Scientist: The target is transglutaminase 4 (prostate), with this sequence: MDSRNGSPEERKVMAKASGKPSDDKLNSRTLNNSLQISVLQNSLELGAPIYLTITLKRKTATPQNVNISCSLNLQTYTGNKKTNLGVIQKTVQIHGQESRVFLTMDASYYIYKLGMVDDEMVIGGFIIAEIVDSGERVATDTTLCFLYSAFSVEMPSTGKVKQPLVITSKFTNTLPIPLTNIKFSVESLGLANMKSWEQETVPPGKTITFQMECTPVKAGPQKFIVKFISRQVKEVHAEKVVLISK

The starting minibinder is: GREARRRDLMAQYHATHRRMLRAQFNKRKAKAAGDREEYAKYYRMYESLNDQKQALLAELAPLL

Structure prediction before any mutation:
Amino acid sequence: MDSRNGSPEERKVMAKASGKPSDDKLNSRTLNNSLQISVLQNSLELGAPIYLTITLKRKTATPQNVNISCSLNLQTYTGNKKTNLGVIQKTVQIHGQESRVFLTMDASYYIYKLGMVDDEMVIGGFIIAEIVDSGERVATDTTLCFLYSAFSVEMPSTGKVKQPLVITSKFTNTLPIPLTNIKFSVESLGLANMKSWEQETVPPGKTITFQMECTPVKAGPQKFIVKFISRQVKEVHAEKVVLISK
Amino acid sequence: GREARRRDLMAQYHATHRRMLRAQFNKRKAKAAGDREEYAKYYRMYESLNDQKQALLAELAPLL
């Protein structure tokens, strides 16, 4: 029983039938849609302030005042659970056909909310720019995925089948919050089983070093993925290809 | 009216955005697994959904 309602093919046909503007329509819409907006950032180092660089492009270079509104949320990756972080509003005068506007929000707005939802979180942004004199508006969004550069692993570049590999993970909690429910795991197609280890809470500022052993069962270049998981920080991993000999 | 149109477009935007983010997630998973076929599939889905999202934002902006 395959899907048959509102099929993707039917929607594509409808879009094609409606989506070819005449030269007259295109010229008219082009004259009315002079402002373009984009956002540079797509990631955020965890613990850093949110920085957004908004690029505004216009067909004219005449100085204009622009109202910018940016709503920020801490949300699950798909957006089904959201916590509002606030709204940044700014009026700026832009010059030239391309202008950059910078927005920032302090890390304290999101950092203490990490771990409240047991899912991977990102920063979601919704931005509206309005030219004051004309009322012309454009909108865009952004999604900032968290990066956490404090996690590193050391492992040998070579190994042998049925001989243990020692992986050393070094981690400093650079956040002002504790990290709880900590789990390290090692995964590879060259291992018979995934291996995981639990760790105690890591207070702010503390560095831990943790050694893990795994034994490859498959020769050749094998990709090893070491993951760090906590209540507050997920999607932190390191990977390395290790040449495994017989 | 205008308000009903805005609500309809906003609902379409949110639905399209969720699908786009799911495709991006699956694209990242396929790349990590070295599955070139799945990666290409989700890359194309992501690009198509992003185009649809941008079109919806363009229709929404005057109504916001």

Colleague: However plausible they look, the structures and binding outcomes that follow are computed predictions, not measurements.

Scientist: Compare the A61S variant with the starting design: which is predicted to bind more tightly?

Colleague: The starting design, so alanine stays. On the binder's second helix, A61 rests against the target's R137 and V138. Serine keeps the V138 contact and hydrogen-bonds to the backbone of target A139, but the binder shifts, separating its H17 from target D141 and its L57 from A139. The slightly larger, polar side chain may cost more in fit than its hydrogen bond repays.

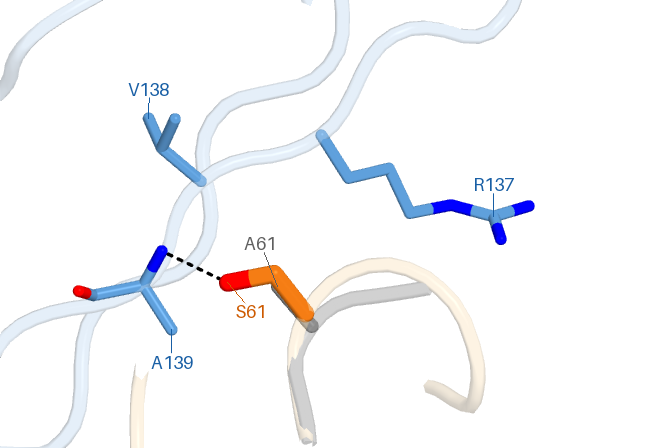
A61S with the old binder laid onto the new pose, showing the old side chain in gray, the new one in orange and target R137, V138 and A139 in blue. Only one of the repeated predictions is pictured each time, with dashes for its possible hydrogen bonds; only those that persist from model to model count as bonds in the text.

Scientist: What happens to predicted affinity when F25R is introduced?

Colleague: It rises, and this becomes the best design so far. F25, on the binder's first helix, lies against target Y77. Arginine preserves that contact and adds salt bridges to target D119 and E120. As the pose adjusts, binder R28 also pairs with target E120 and E235, while binder H17 leaves target D141. Arginine probably suits this spot because its long stem can cover an aromatic ring while its positive tip reaches the acids nearby.

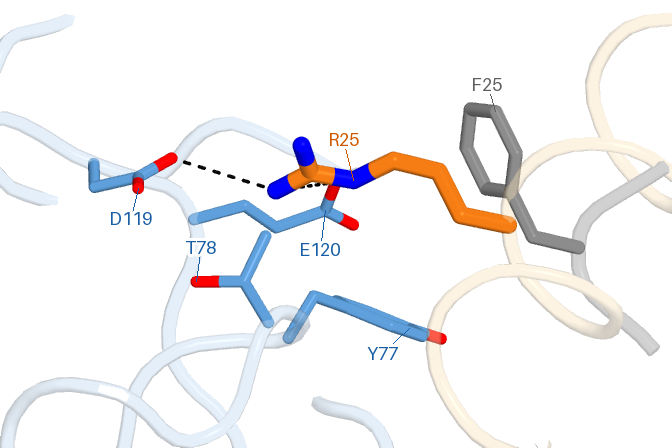
F25R beside target Y77, T78, D119 and E120.

Scientist: If we add L57S to that design, do we lose predicted affinity?

Colleague: Yes, a great deal, so leucine is retained. From the second helix, binder L57 presses against target F126, A139 and T140. The serine variant has no reliably modelled pose, so its contacts are unknown, but a short polar side chain would presumably leave that surface poorly covered.

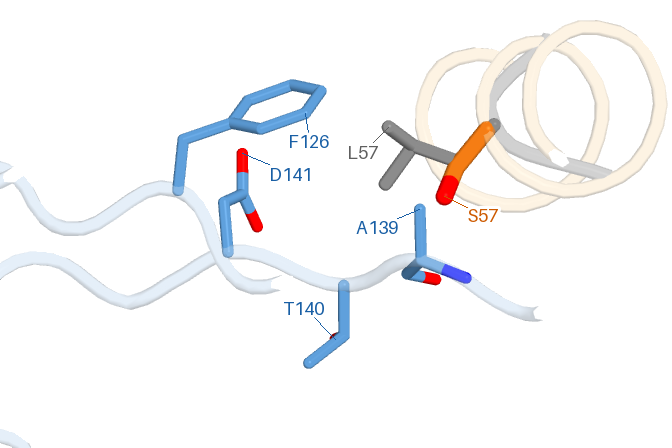
L57S laid onto the earlier design's pose, with target F126, A139, T140 and D141.

Scientist: Would a binder carrying A61W be expected to hold the target more firmly?

Colleague: No, far less firmly, and the mutation is dropped. In the best design so far, binder A61 sits against the target strand formed by R137, V138 and A139. Tryptophan's double ring is probably too bulky to fit there, though the variant's placement is too uncertain to show it.

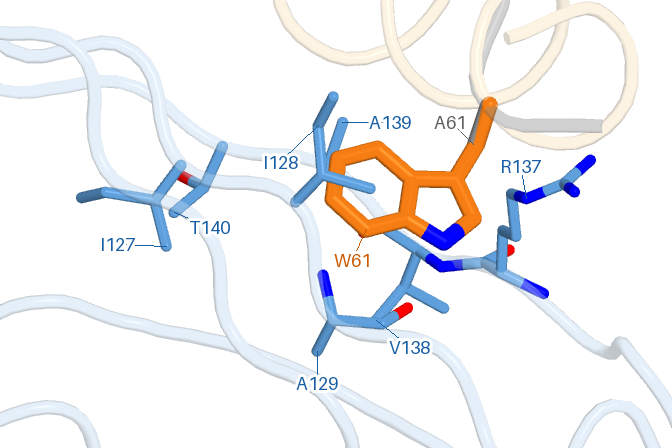
A61W superimposed on the earlier design's pose, near target I127 to A129 and R137 to T140.

Scientist: Between A61Y and the best design so far, which has the tighter modelled binding?

Colleague: The best design so far, by a wide margin, so it stands. Again there is no trustworthy pose to compare with alanine's close fit against the strand. Tyrosine offers a hydroxyl for hydrogen bonding, but its rigid ring likely raises the same problem of space.

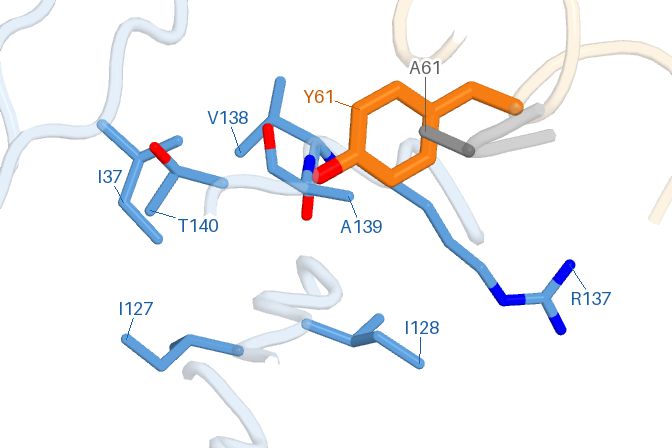
A61Y laid onto the earlier design's pose, with target residues including I128, R137, V138 and A139.

Scientist: How does computed affinity respond to A61I?

Colleague: It falls steeply, and we keep alanine. Isoleucine touches the same target residues, R137, V138 and A139, but the binder moves, and its Y13 and K53 lose their packing against target D141. The branched side chain may act as a wedge, preserving its own contacts while loosening others.

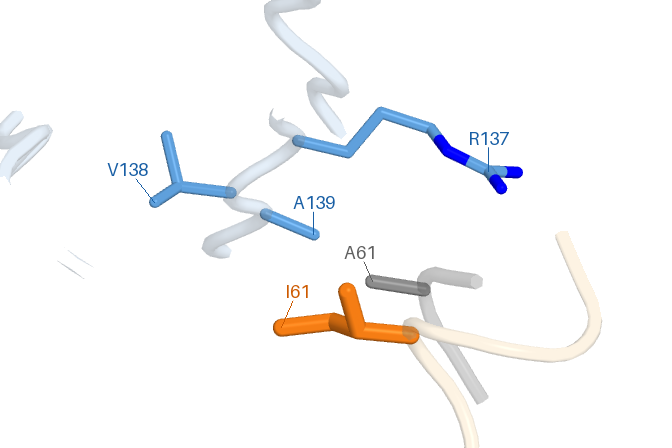
A61I against target R137, V138 and A139.

Scientist: Does A61M cost us any predicted affinity?

Colleague: Yes, the loss is large, so it is set aside. No dependable arrangement emerges to show what replaces alanine's contacts. Methionine is unbranched and flexible, which suggests that the difficulty beside this strand is volume more than any particular shape.

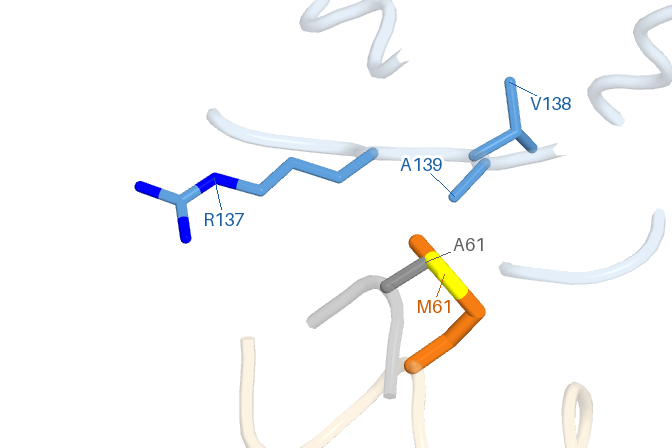
A61M with target R137, V138 and A139.

Scientist: Suppose the step is Y13K. Would the modelled grip be firmer?

Colleague: No, much weaker, and tyrosine stays. On the first helix, binder Y13 lies against target F126 and D141 and hydrogen-bonds to D141. Lysine makes a salt bridge with D141 but gives up F126. In the shifted pose, binder M10 reaches F126 and binder H17 hydrogen-bonds to target T143, while the salt bridges from binder R25 to target D119 and from binder R28 to target E120 break. A charge pair seems a poor substitute for a side chain that serves both an aromatic and an acidic neighbour.

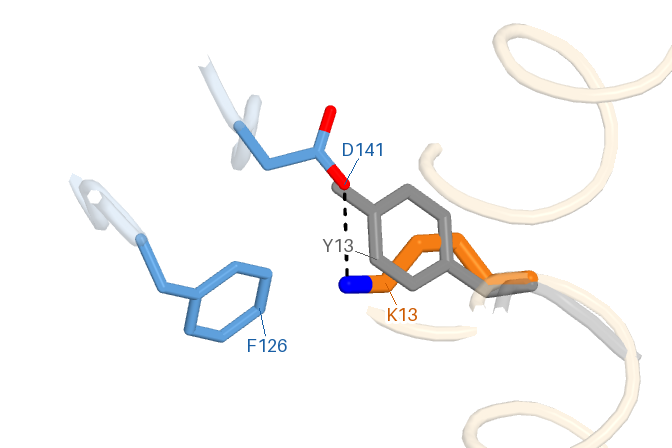
Y13K near target F126 and D141, with the old binder laid onto the new pose.

Scientist: Set A61G beside the best design so far. Which is predicted to bind more tightly?

Colleague: The A61G variant, so glycine is carried forward along with F25R. It only grazes target R137, V138 and A139, where alanine is in firm contact, but the binder resettles and its L64 gains a backbone hydrogen bond to R137. Removing the methyl group may let the helix sit more comfortably against the strand. Binder R2 also ceases to lie near the like-charged R137, though that happens with serine and isoleucine too and is unlikely to explain the gain alone.

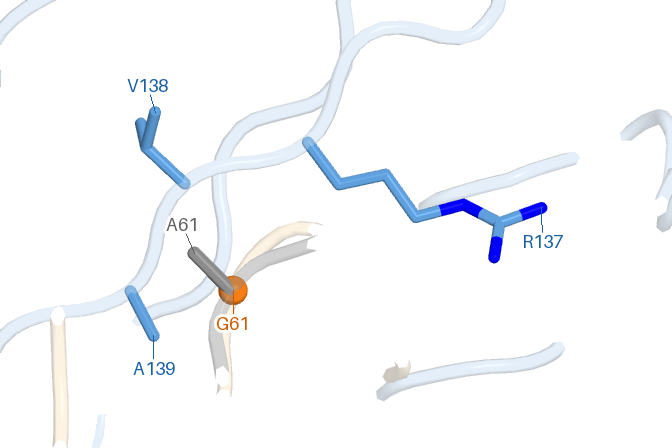
A61G by target R137, V138 and A139, with the old binder superimposed on the new pose.

Scientist: What does Q24L then do to predicted affinity?

Colleague: It raises it greatly, giving a new best design so far. Binder Q24, on the first helix, merely brushes target Y77, T143 and C145, whereas leucine nestles against Y77 and C145. A nonpolar side chain plausibly matches that ring and cysteine better than an amide does. The pose changes too: binder R28 trades its packing with Y77 and its salt bridge to target E120 for contact with C145 and a hydrogen bond to the backbone of target F146. Binder Q54 gains a hydrogen bond to target T140.

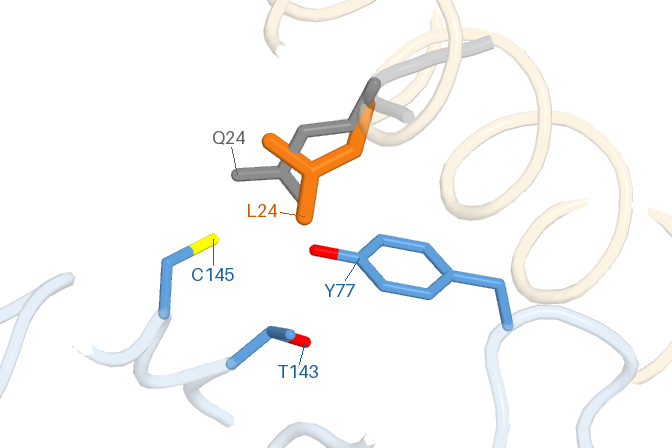
Q24L with target Y77, T143 and C145.

Scientist: If we make R2M, is affinity expected to drop?

Colleague: No, it stays about level, and the mutation is not adopted. Near the start of the first helix, binder R2 has no consistent target partner in this design. Methionine reaches target G19 as the pose shifts, but that contact apparently adds little.

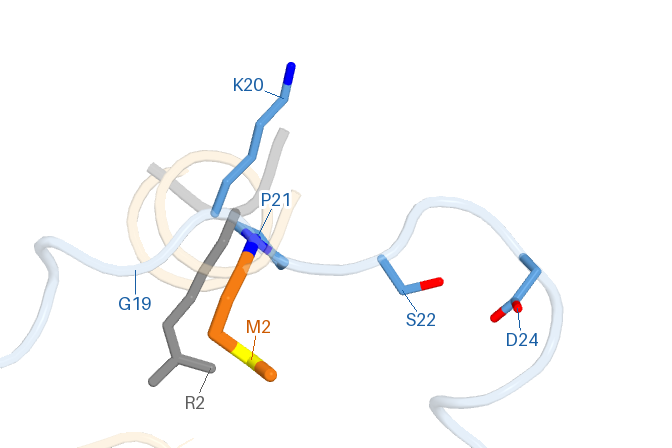
R2M near target G19, K20, P21, S22 and D24.

Scientist: With P62R, would the binder be predicted to hold on more firmly?

Colleague: No, less firmly, so proline remains. At this position, late in the binder's second helix, proline and arginine both just skim target R137, so the contacts don't explain the loss. Repulsion between positive charges or a change in the helix end is possible, but neither is established.

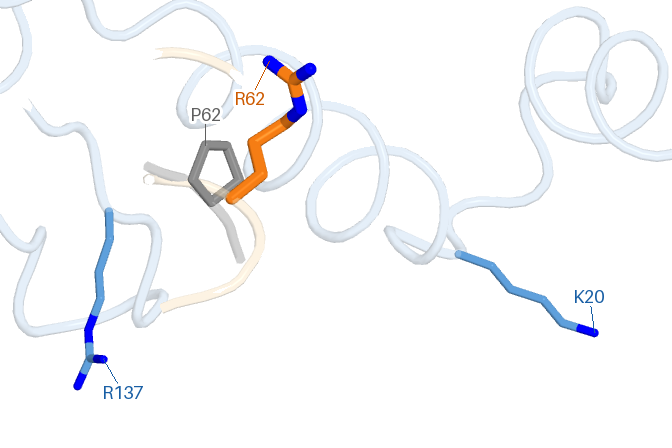
P62R alongside target K20 and R137.

Scientist: Which has the stronger computed binding, R2K or the best design so far?

Colleague: Neither; they look equivalent, and arginine stays. Lysine keeps the positive charge and likewise finds no lasting contact with the target. Together with the methionine result, this suggests that binder position 2 now matters little to the interface.

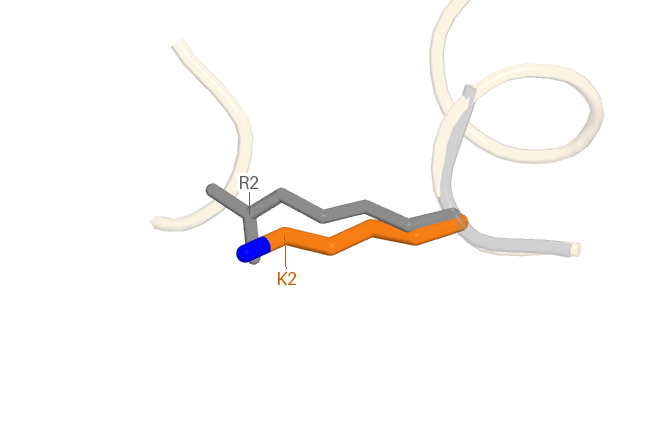
R2K with the old binder laid onto the new pose and no target residue near enough to draw.

Scientist: Where does predicted affinity go with R28K?

Colleague: It holds steady, so the design is unchanged. From the first helix, binder R28 hydrogen-bonds to target Y77 and the F146 backbone, touches C145 and forms a salt bridge with E235. Lysine pairs with target E120 instead, and binder R25 loses its own bridge to that residue. The contacts don't explain why so much change costs so little, though a positive charge near these acids may be enough.

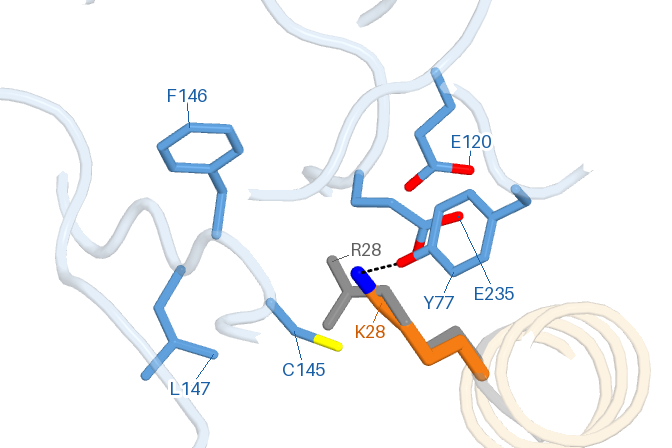
R28K among target Y77, E120, C145, F146, L147 and E235.

Scientist: Do we give up modelled affinity by making L57Y?

Colleague: Yes, it drops sharply, and leucine is kept. Binder L57 now fits against target F126, T140 and D141, while the tyrosine variant cannot be placed with confidence. Since serine also fares badly, the site probably needs a nonpolar side chain of about leucine's size.

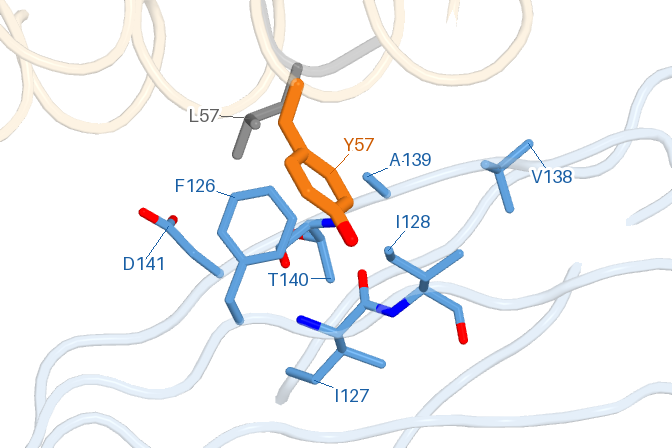
L57Y laid onto the earlier design's pose, with target F126 to I128 and V138 to D141.

Scientist: Which design comes out best overall?

Colleague: The one combining Q24L, F25R and A61G. It is predicted to bind far better than the start, and its interface is modelled with confidence.

Its sequence is: GREARRRDLMAQYHATHRRMLRALRNKRKAKAAGDREEYAKYYRMYESLNDQKQALLAELGPLL

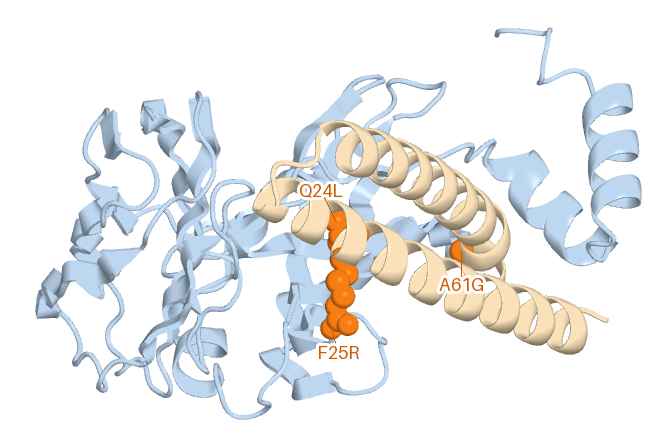
The whole final complex, with the target in pale blue, the binder in pale orange and side chains that differ from the start as orange spheres.

Scientist: So what does this target want from a binder?

Colleague: Around target Y77, the predictions favor nonpolar contact bordered by positive charge. Leucine at binder position 24 meets Y77 and C145, and arginine at 25 lies along Y77 while reaching target D119 and E120. At binder position 28, arginine and lysine serve about equally.

Around target F126 and D141, they favor tyrosine at binder position 13, offering both a ring and a hydrogen bond, and leucine at 57. The modelled interface also has binder L21 on target Y77, binder K53 and Q54 on target D141, and binder L64 on target F126 and I128, although no step tests those positions.

Facing the target strand from R137 to A139, binder position 61 does best with glycine, followed by alanine. The predictions argue against anything larger there, and against lysine at 13, serine or tyrosine at 57, and arginine at 62. A new hydrogen bond or salt bridge is best judged by what happens to the rest of the interface, since either can accompany weaker predicted binding.